# Mutating a minibinder against a putative restriction endonuclease

The target is a putative restriction endonuclease domain-containing protein from Nocardiopsaceae, possibly represented here by just one domain. Its site combines a leucine-rich helix, neighboring strands and several loops.

Target sequence: MSTPVSAAEHDLAALADHLDPPEGYRVEIIAANLVVSPTPVGPRIKIASRLQYALRDVLTPDLEIAQTATLVIPHTGERYVPDLVVLPETLLDEHIWKFPATQALLAVEITSPGNAETDRVKKPRGYALGEVPAYLLIDTEHGRWTLFEEPERGVYQRQTQVNTGAKLLLPHPFTGPVDTARIV

Starting minibinder, 67 residues: GRREEEERRRALREARARLEPIAEDIRTRFADLGLEVRIMPTAPNPTPESLRIIVRPTPEALARAAR

Modelled complex:
């Protein structure tokens, strides 16, 4: 069940638009909190980079992979900065930095010790409320990849888990699996 | 060891110090919005990467919005 945007959450969006965080930090809005957190460091950046190449091999030409994009969850006003997001290619011609989550085909989060609960618990709900068809969680602590699919009223109805090293099947519109062995 | 623990504490203090001016700026610029601003770790054994500035409405502000 989606939660309407409250007046207090609208105030957080205004704050996020005007906040100038210190170098090396980023801003998200998660549940009813504005969160200023450090940007990913080398090991997480390397995983994202390797995954981007693997995803490139299974994308259709109308789709593109972005890093650093902010997704806005329209029902809650939450804002997430996924490690990778797949969006329509033409949307990335626009001179914007906040993208509607409803336009995303896949969002990817890679865990680190500071964000694991957010990625495992809070973000699946938020991405599902944003109707993102697929959310991929790369849980580096447990060596496990979880693909959440079929969002319905803030809950993904399908979860597929594989251990790192296996091939992960992605849904339409992706054209083949991702080989997880060379990414983590 | 003892040296590694002191280095961890130093790194944590430095990370907190980098966030404190931002937290204070938020408190000052947006004082009228009824916001709590806290620097909090997300883990019981905190690291610099676990520190966040958390900004949320106060219970009073939420009660006003619900009216």
């Amino acid at each position: 069940m989606s939660t309407p945007v409250s007046a207090a959450e609208h105030d957080l969006a205004a704050l996020a638009d005007h906040l100038d965080p210190p170098e090396g930090y980023r801003v998200e809005i998660i549940a009813a909190n504005l969160v200023v957190s450090p940007t990913p460091v080398g090991p997480r950046i390397k995983i994202a980079s390797r995954l981007q190449y693997a995803l490139r091999d299974v994308l259709t030409p109308d789709l593109e992979i972005a890093q650093t994009a902010t997704l806005v969850i329209p029902h809650t006003g939450e804002r997430y900065v996924p490690d990778l997001v797949v969006l329509p290619e033409t949307l990335l011609d626009e001179h914007i930095w906040k993208f509607p989550a409803t336009q995303a085909l896949l969002a990817v989060e890679i865990t680190s010790p500071g964000n694991a609960e957010t990625d495992r618990v809070k973000k699946p709900r938020g991405y599902a409320l944003g109707e993102v068809p697929a959310y991929l969680l790369i849980d580096t602590e447990h060596g496990r990849w979880t693909l959440f699919e079929e969002p319905e009223r803030g809950v993904y109805q399908r979860q597929t888990q594989v251990n790192t090293g296996a091939k992960l099947l992605l849904p339409h519109p992706f054209t083949g699996p991702v080989d997880t062995a060379r990414i983590v | 060891g003892r040296r590694e623990e002191e280095e961890r504490r130093r790194a944590l203090r430095e990370a907190r110090a980098r966030l404190e001016p931002i937290a204070e700026d938020i408190r000052t610029r947006f004082a009228d919005l009824g916001l709590e601003v806290r620097i909090m770790p997300t883990a019981p054994n905190p690291t610099p990467e676990s520190l966040r500035i958390i900004v949320r409405p106060t219970p009073e502000a939420l009660a006003r919005a619900a009216r």

All structures and binding effects described here are computed, and none has been measured. Each step makes one mutation in the working design, meaning the best binder so far.

## 1. R18Q

What happens when R18, on the binder's first helix, becomes glutamine?

The prediction is about level, and R18 stays. Both side chains only graze target Y25, so the positive charge seems to contribute little.

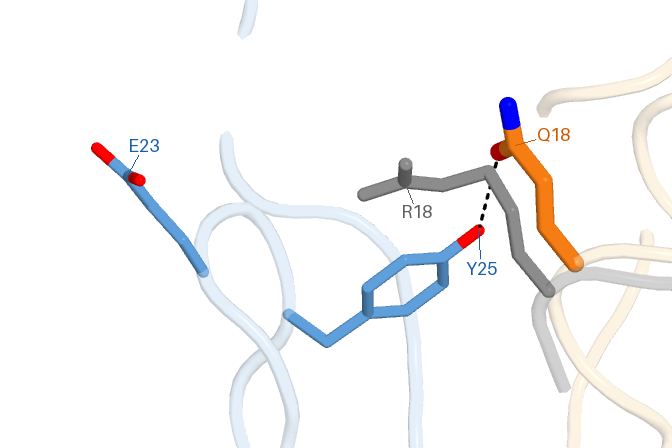
R18Q near target E23 and Y25, with the old side chain in gray, the new in orange and target residues in blue. Dashes in these pictures mark polar contacts in a single prediction; a bond that most other predictions lack is treated as absent in the text.

## 2. I26E

How does glutamate compare with I26 on the same helix?

It comes out far behind in the prediction and is dropped. Isoleucine rests against target L15 and L19, whereas the mutant cannot be placed reliably. Burying a charge against leucines is the likely cost.

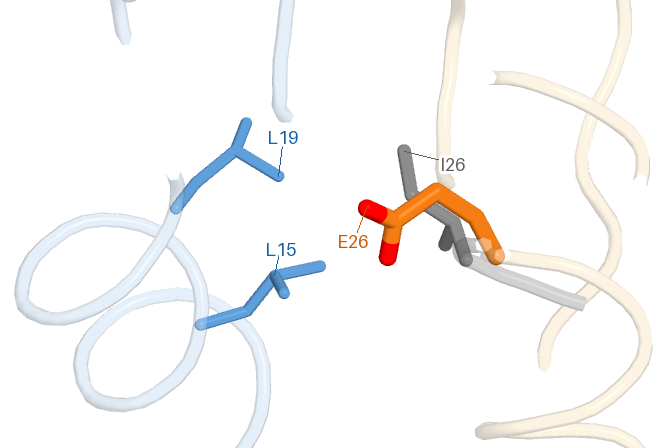
I26E beside target L15 and L19.

## 3. V55F

What does V55F do on the binder's second strand?

The design falls far behind in the prediction, so valine remains. V55 touches target L15 and L34 and hydrogen-bonds to L34, backbone to backbone. With phenylalanine, no dependable complex emerges. The ring is hydrophobic too, but may be too large to let the strands pair.

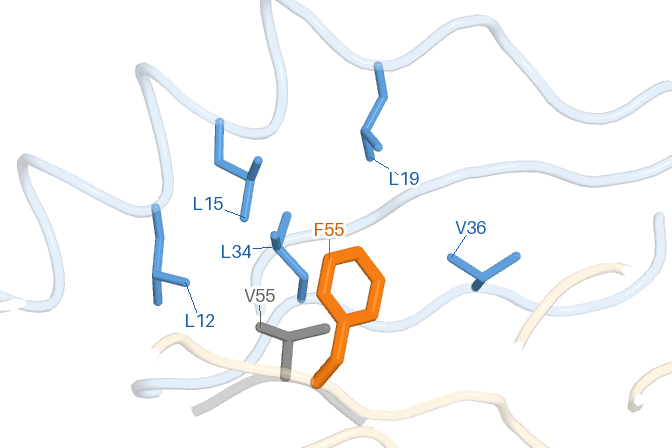
V55F among target L12, L15, L19, L34 and V36.

## 4. L19M

Back on the first helix, what follows from L19M?

This mutation comes out far ahead in the prediction and joins the working design. Leucine contacts target Y25, and methionine keeps that contact while also reaching target P38. Its longer, flexible side chain plausibly fits these rings better.

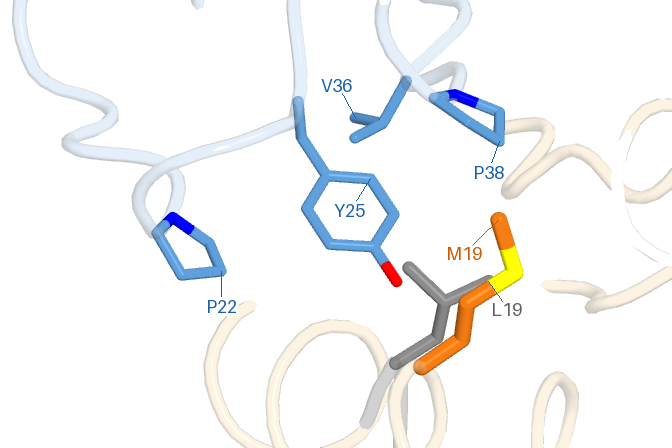
L19M with target P22, Y25, V36 and P38.

## 5. R52E

What if R52E reverses a charge on the second strand?

The prediction hardly moves, and R52 is retained. Glutamate still lies against target V35 and S37 but gives up arginine's hydrogen bond to the target G114 backbone, while binder A43 picks up contact with G114. Binder M19 also loses target P38, so that contact may not fully explain step 4.

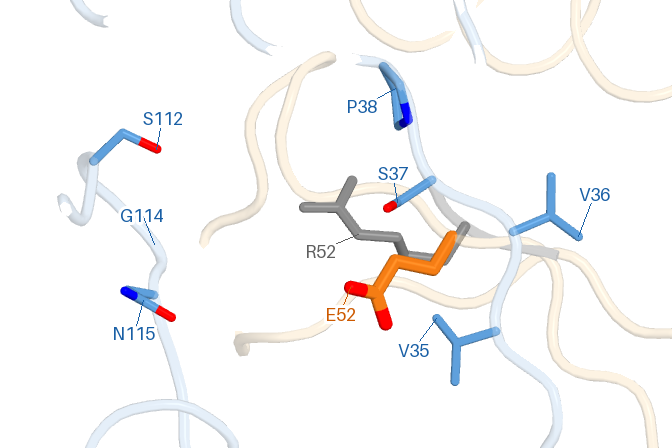
R52E near target V35, S37, G114 and N115.

## 6. V55N

How does asparagine fare in place of binder V55?

It lands far behind in the prediction and is discarded. The backbone pairing and packing with target L34 survive, and asparagine even adds a hydrogen bond to that backbone. Elsewhere, binder R29 loses its bond to the target H18 backbone, and binder P57 leaves target A8. The new bond probably cannot repay stripping water from an amide in hydrophobic surroundings.

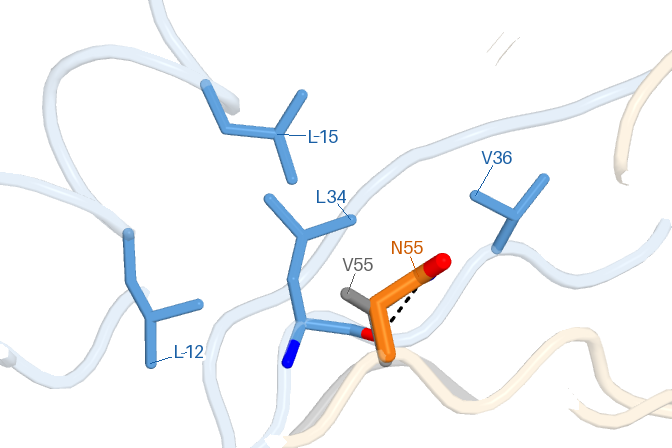
V55N among target L12, L15, L34 and V36.

## 7. L35Y

On the binder's first strand, what is the effect of L35Y?

The two designs are roughly tied in the prediction, so leucine stays. Tyrosine settles against target L12 and L15, which leucine only brushes, but binder P57 loses target A8. Closer local packing need not improve the whole design.

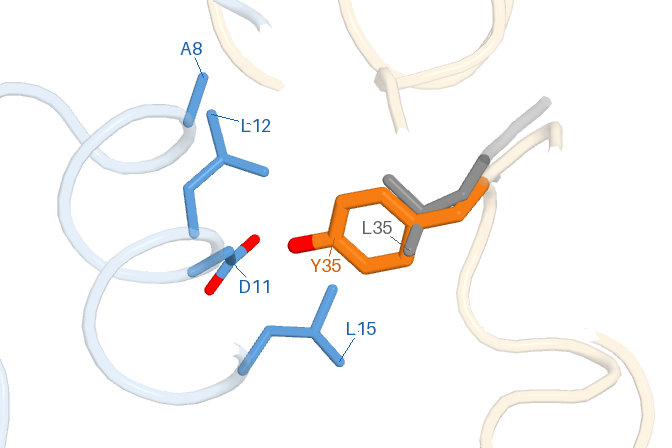
L35Y facing target A8, D11, L12 and L15.

## 8. I53Y

What about tyrosine at I53, on the second strand?

The prediction puts it far behind, and it is rejected. I53 both packs against target V36 and pairs with its backbone, while the mutant's placement is uncertain. A bulky ring may push the strands apart.

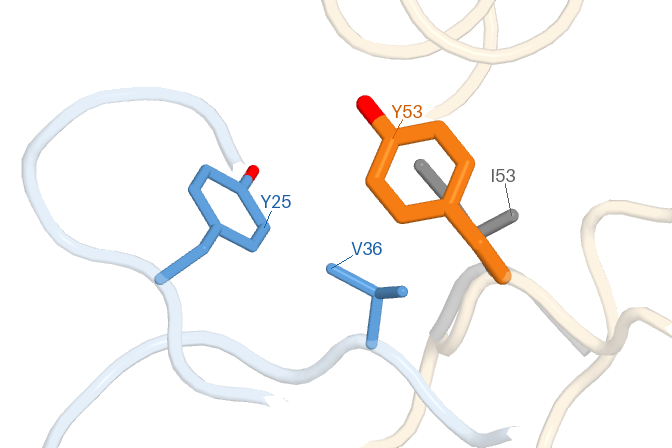
I53Y beside target Y25 and V36.

## 9. I22R

How does the design respond to I22R on the first helix?

It comes out far behind in the prediction, leaving I22 in place. Both residues contact target P22 and Y25. Binder R29 moves its backbone-directed hydrogen bond from target H18 to D20, binder F30 gains target L19, and binder R52 bonds to target S37. These contacts do not explain the drop, though partly burying arginine's charge might.

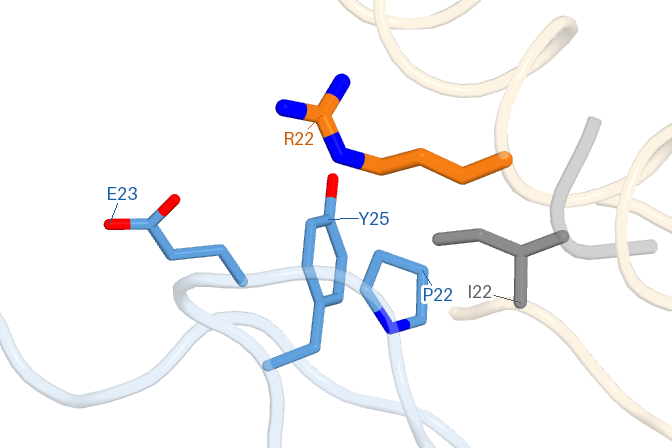
I22R near target P22, E23 and Y25.

## 10. R56H

What comes of R56H on the second strand?

The predicted result is about even, and arginine stays. R56 leans on target N33, whereas histidine only skims A32 and N33. That packing appears dispensable.

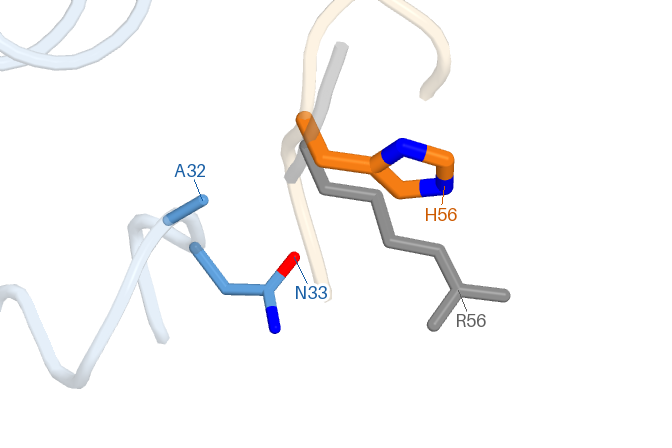
R56H beside target A32 and N33.

## 11. V55H

Where does histidine at binder V55 leave the design?

It ends far behind in the prediction, and valine is kept. Valine's packing and backbone pairing with target L34 give way to a complex with no reliable arrangement. Together with steps 3 and 6, this suggests that the position needs a side chain both compact and nonpolar.

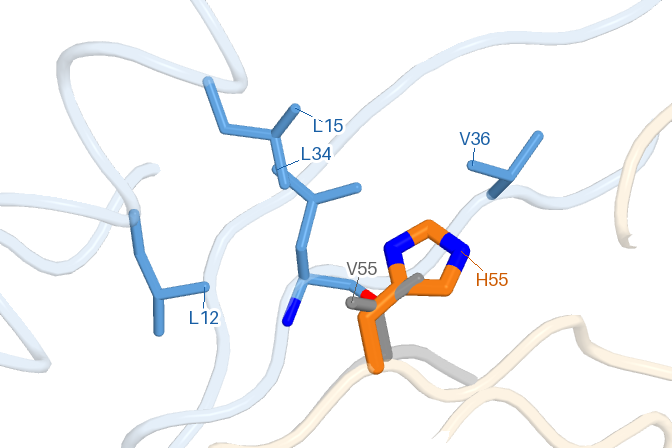
V55H among target L12, L15, L34 and V36.

## 12. A43D

What happens when A43D puts a charge in the binder's loop?

The prediction is essentially unchanged, so alanine remains. Alanine grazes target P113, while aspartate contacts target G114. Binder P57 again loses target A8 with no clear penalty, suggesting that this contact matters little.

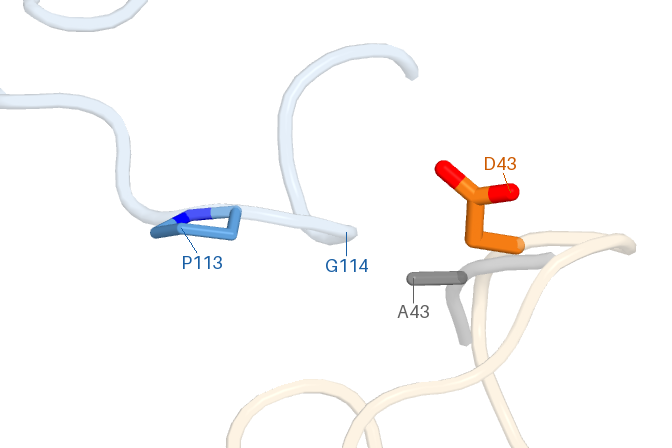
A43D near target P113 and G114.

## 13. S50Y

How does S50Y, also at a loop position, compare?

It runs about level in the prediction and is not adopted. Serine only brushes target P113 and G114, while tyrosine lies against both and S112. The contacts alone do not say why this brings no gain.

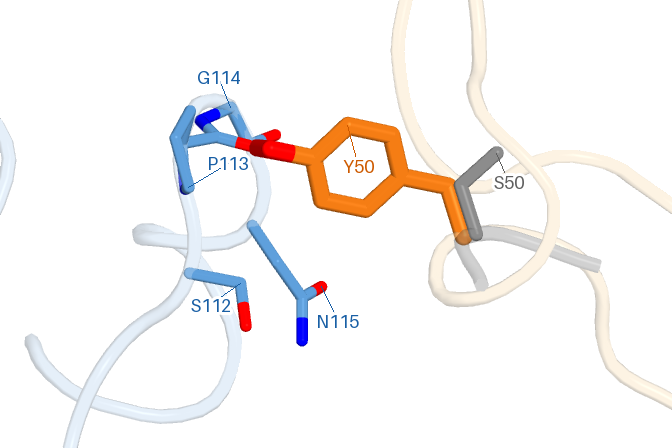
S50Y beside target S112, P113, G114 and N115.

## 14. F30N

What does F30N do on the first helix?

The mutant comes out behind in the prediction, so F30 stays. Phenylalanine covers target L15. With asparagine the binder shifts, and the new side chain meets target L19 and D20, hydrogen-bonding to the D20 backbone. Binder I26 gains target P22 and V36, and binder R29 forms a salt bridge with D20. However, binder M19 loses target Y25 and P38, and binder I22 loses P22. The new contacts apparently do not replace the original hydrophobic fit.

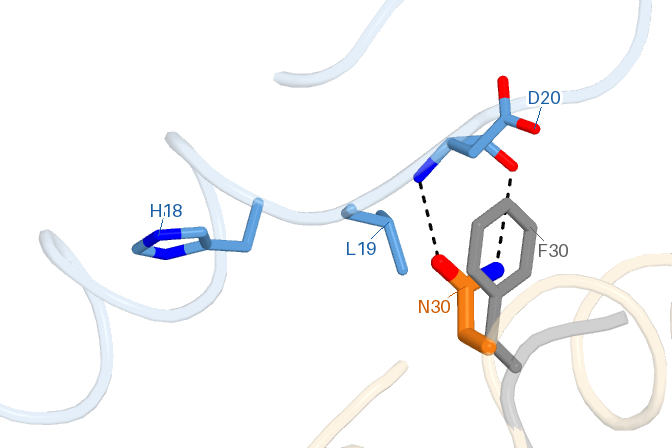
F30N near target H18, L19 and D20, with the old binder laid onto the new pose.

## 15. A43L

What if leucine replaces the binder's loop residue A43?

Neither design clearly leads in the prediction, and alanine is retained. Both side chains make only glancing contact with target P113, so the extra hydrophobic bulk seems to go unused.

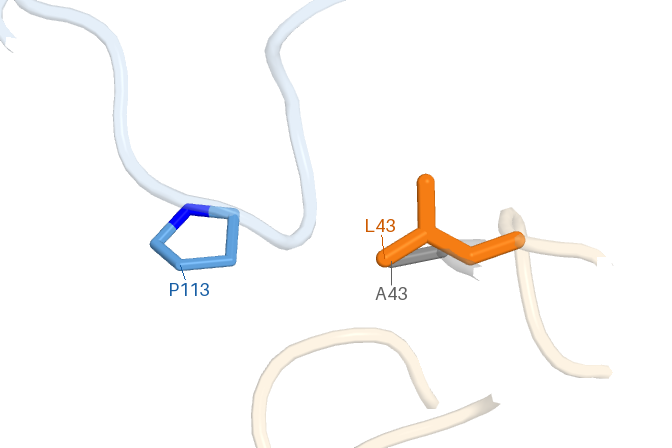
A43L beside target P113.

## 16. T42S

Next door in the loop, what follows from T42S?

The prediction holds steady, and T42 stays. Serine preserves the hydrogen bond to the target G114 backbone but loses threonine's packing there, as binder A43 gains contact with G114. Threonine's methyl group appears unnecessary.

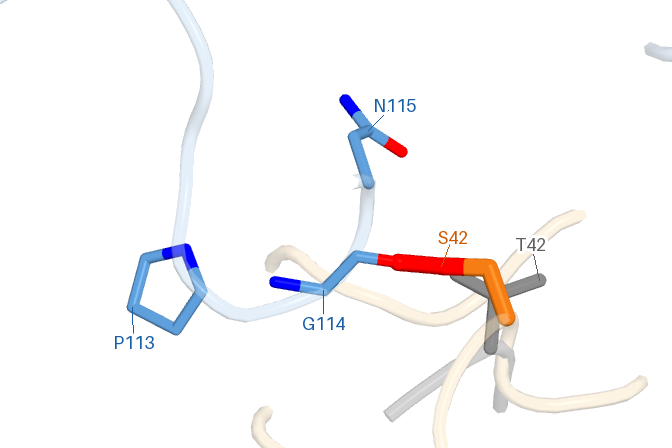
T42S near target P113, G114 and N115.

## 17. P57F

How does P57F on the second strand turn out?

It comes out ahead in the prediction and enters the working design. Proline touches target A8, whereas phenylalanine lies against target D11 and L12. Binder L35 also gains target L15, and binder A43 gains target G114. The broad ring probably covers the target helix better.

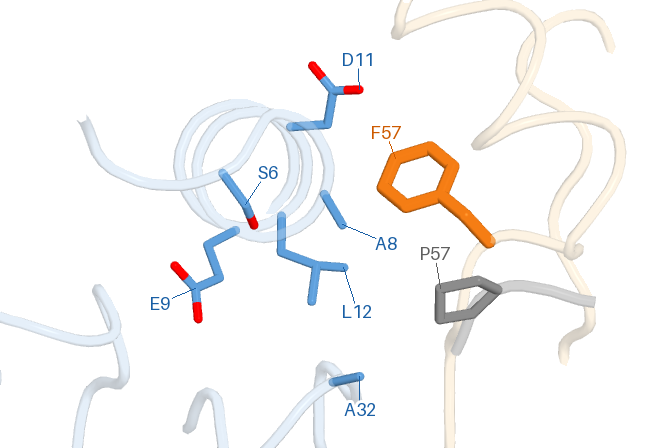
P57F with target A8, D11, L12 and nearby residues.

## The resulting design

The best design carries L19M and P57F. It comes out far ahead of the start in the prediction, with a confidently modelled interface.

Final sequence: GRREEEERRRALREARARMEPIAEDIRTRFADLGLEVRIMPTAPNPTPESLRIIVRFTPEALARAAR

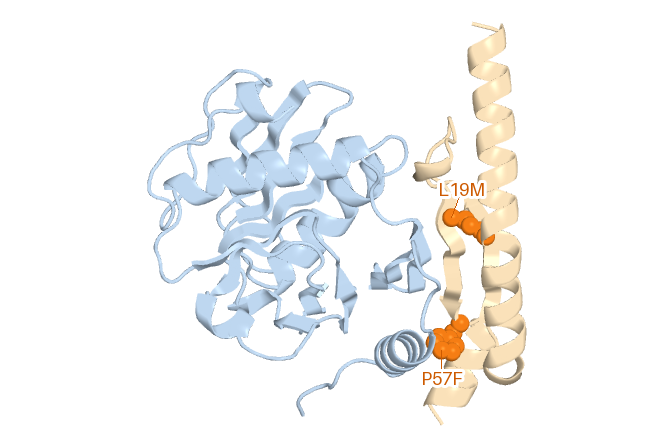
The final complex, with the target in pale blue, the binder in pale orange and the L19M and P57F side chains as orange spheres.

## What this target wants from a binder

The predictions favor a paired strand flanked by hydrophobic packing. Binder I53 and V55 hydrogen-bond to the backbones of target V36 and L34, and compact, branched, nonpolar side chains fare best among those tried there. Farther along, binder position 57 favors phenylalanine over proline, against target D11 and L12.

On the binder's first helix, the favored face is hydrophobic: M19 against target Y25 and P38, I22 against P22 and Y25, I26 against L19, and F30 against L15 and H18. The mutations tried at binder positions 18, 35, 42, 43, 50, 52 and 56 make little predicted difference.

The predictions argue against rings at binder positions 53 and 55, charges at 22 and 26, and polar replacements at 30 and 55, even when these add a hydrogen bond.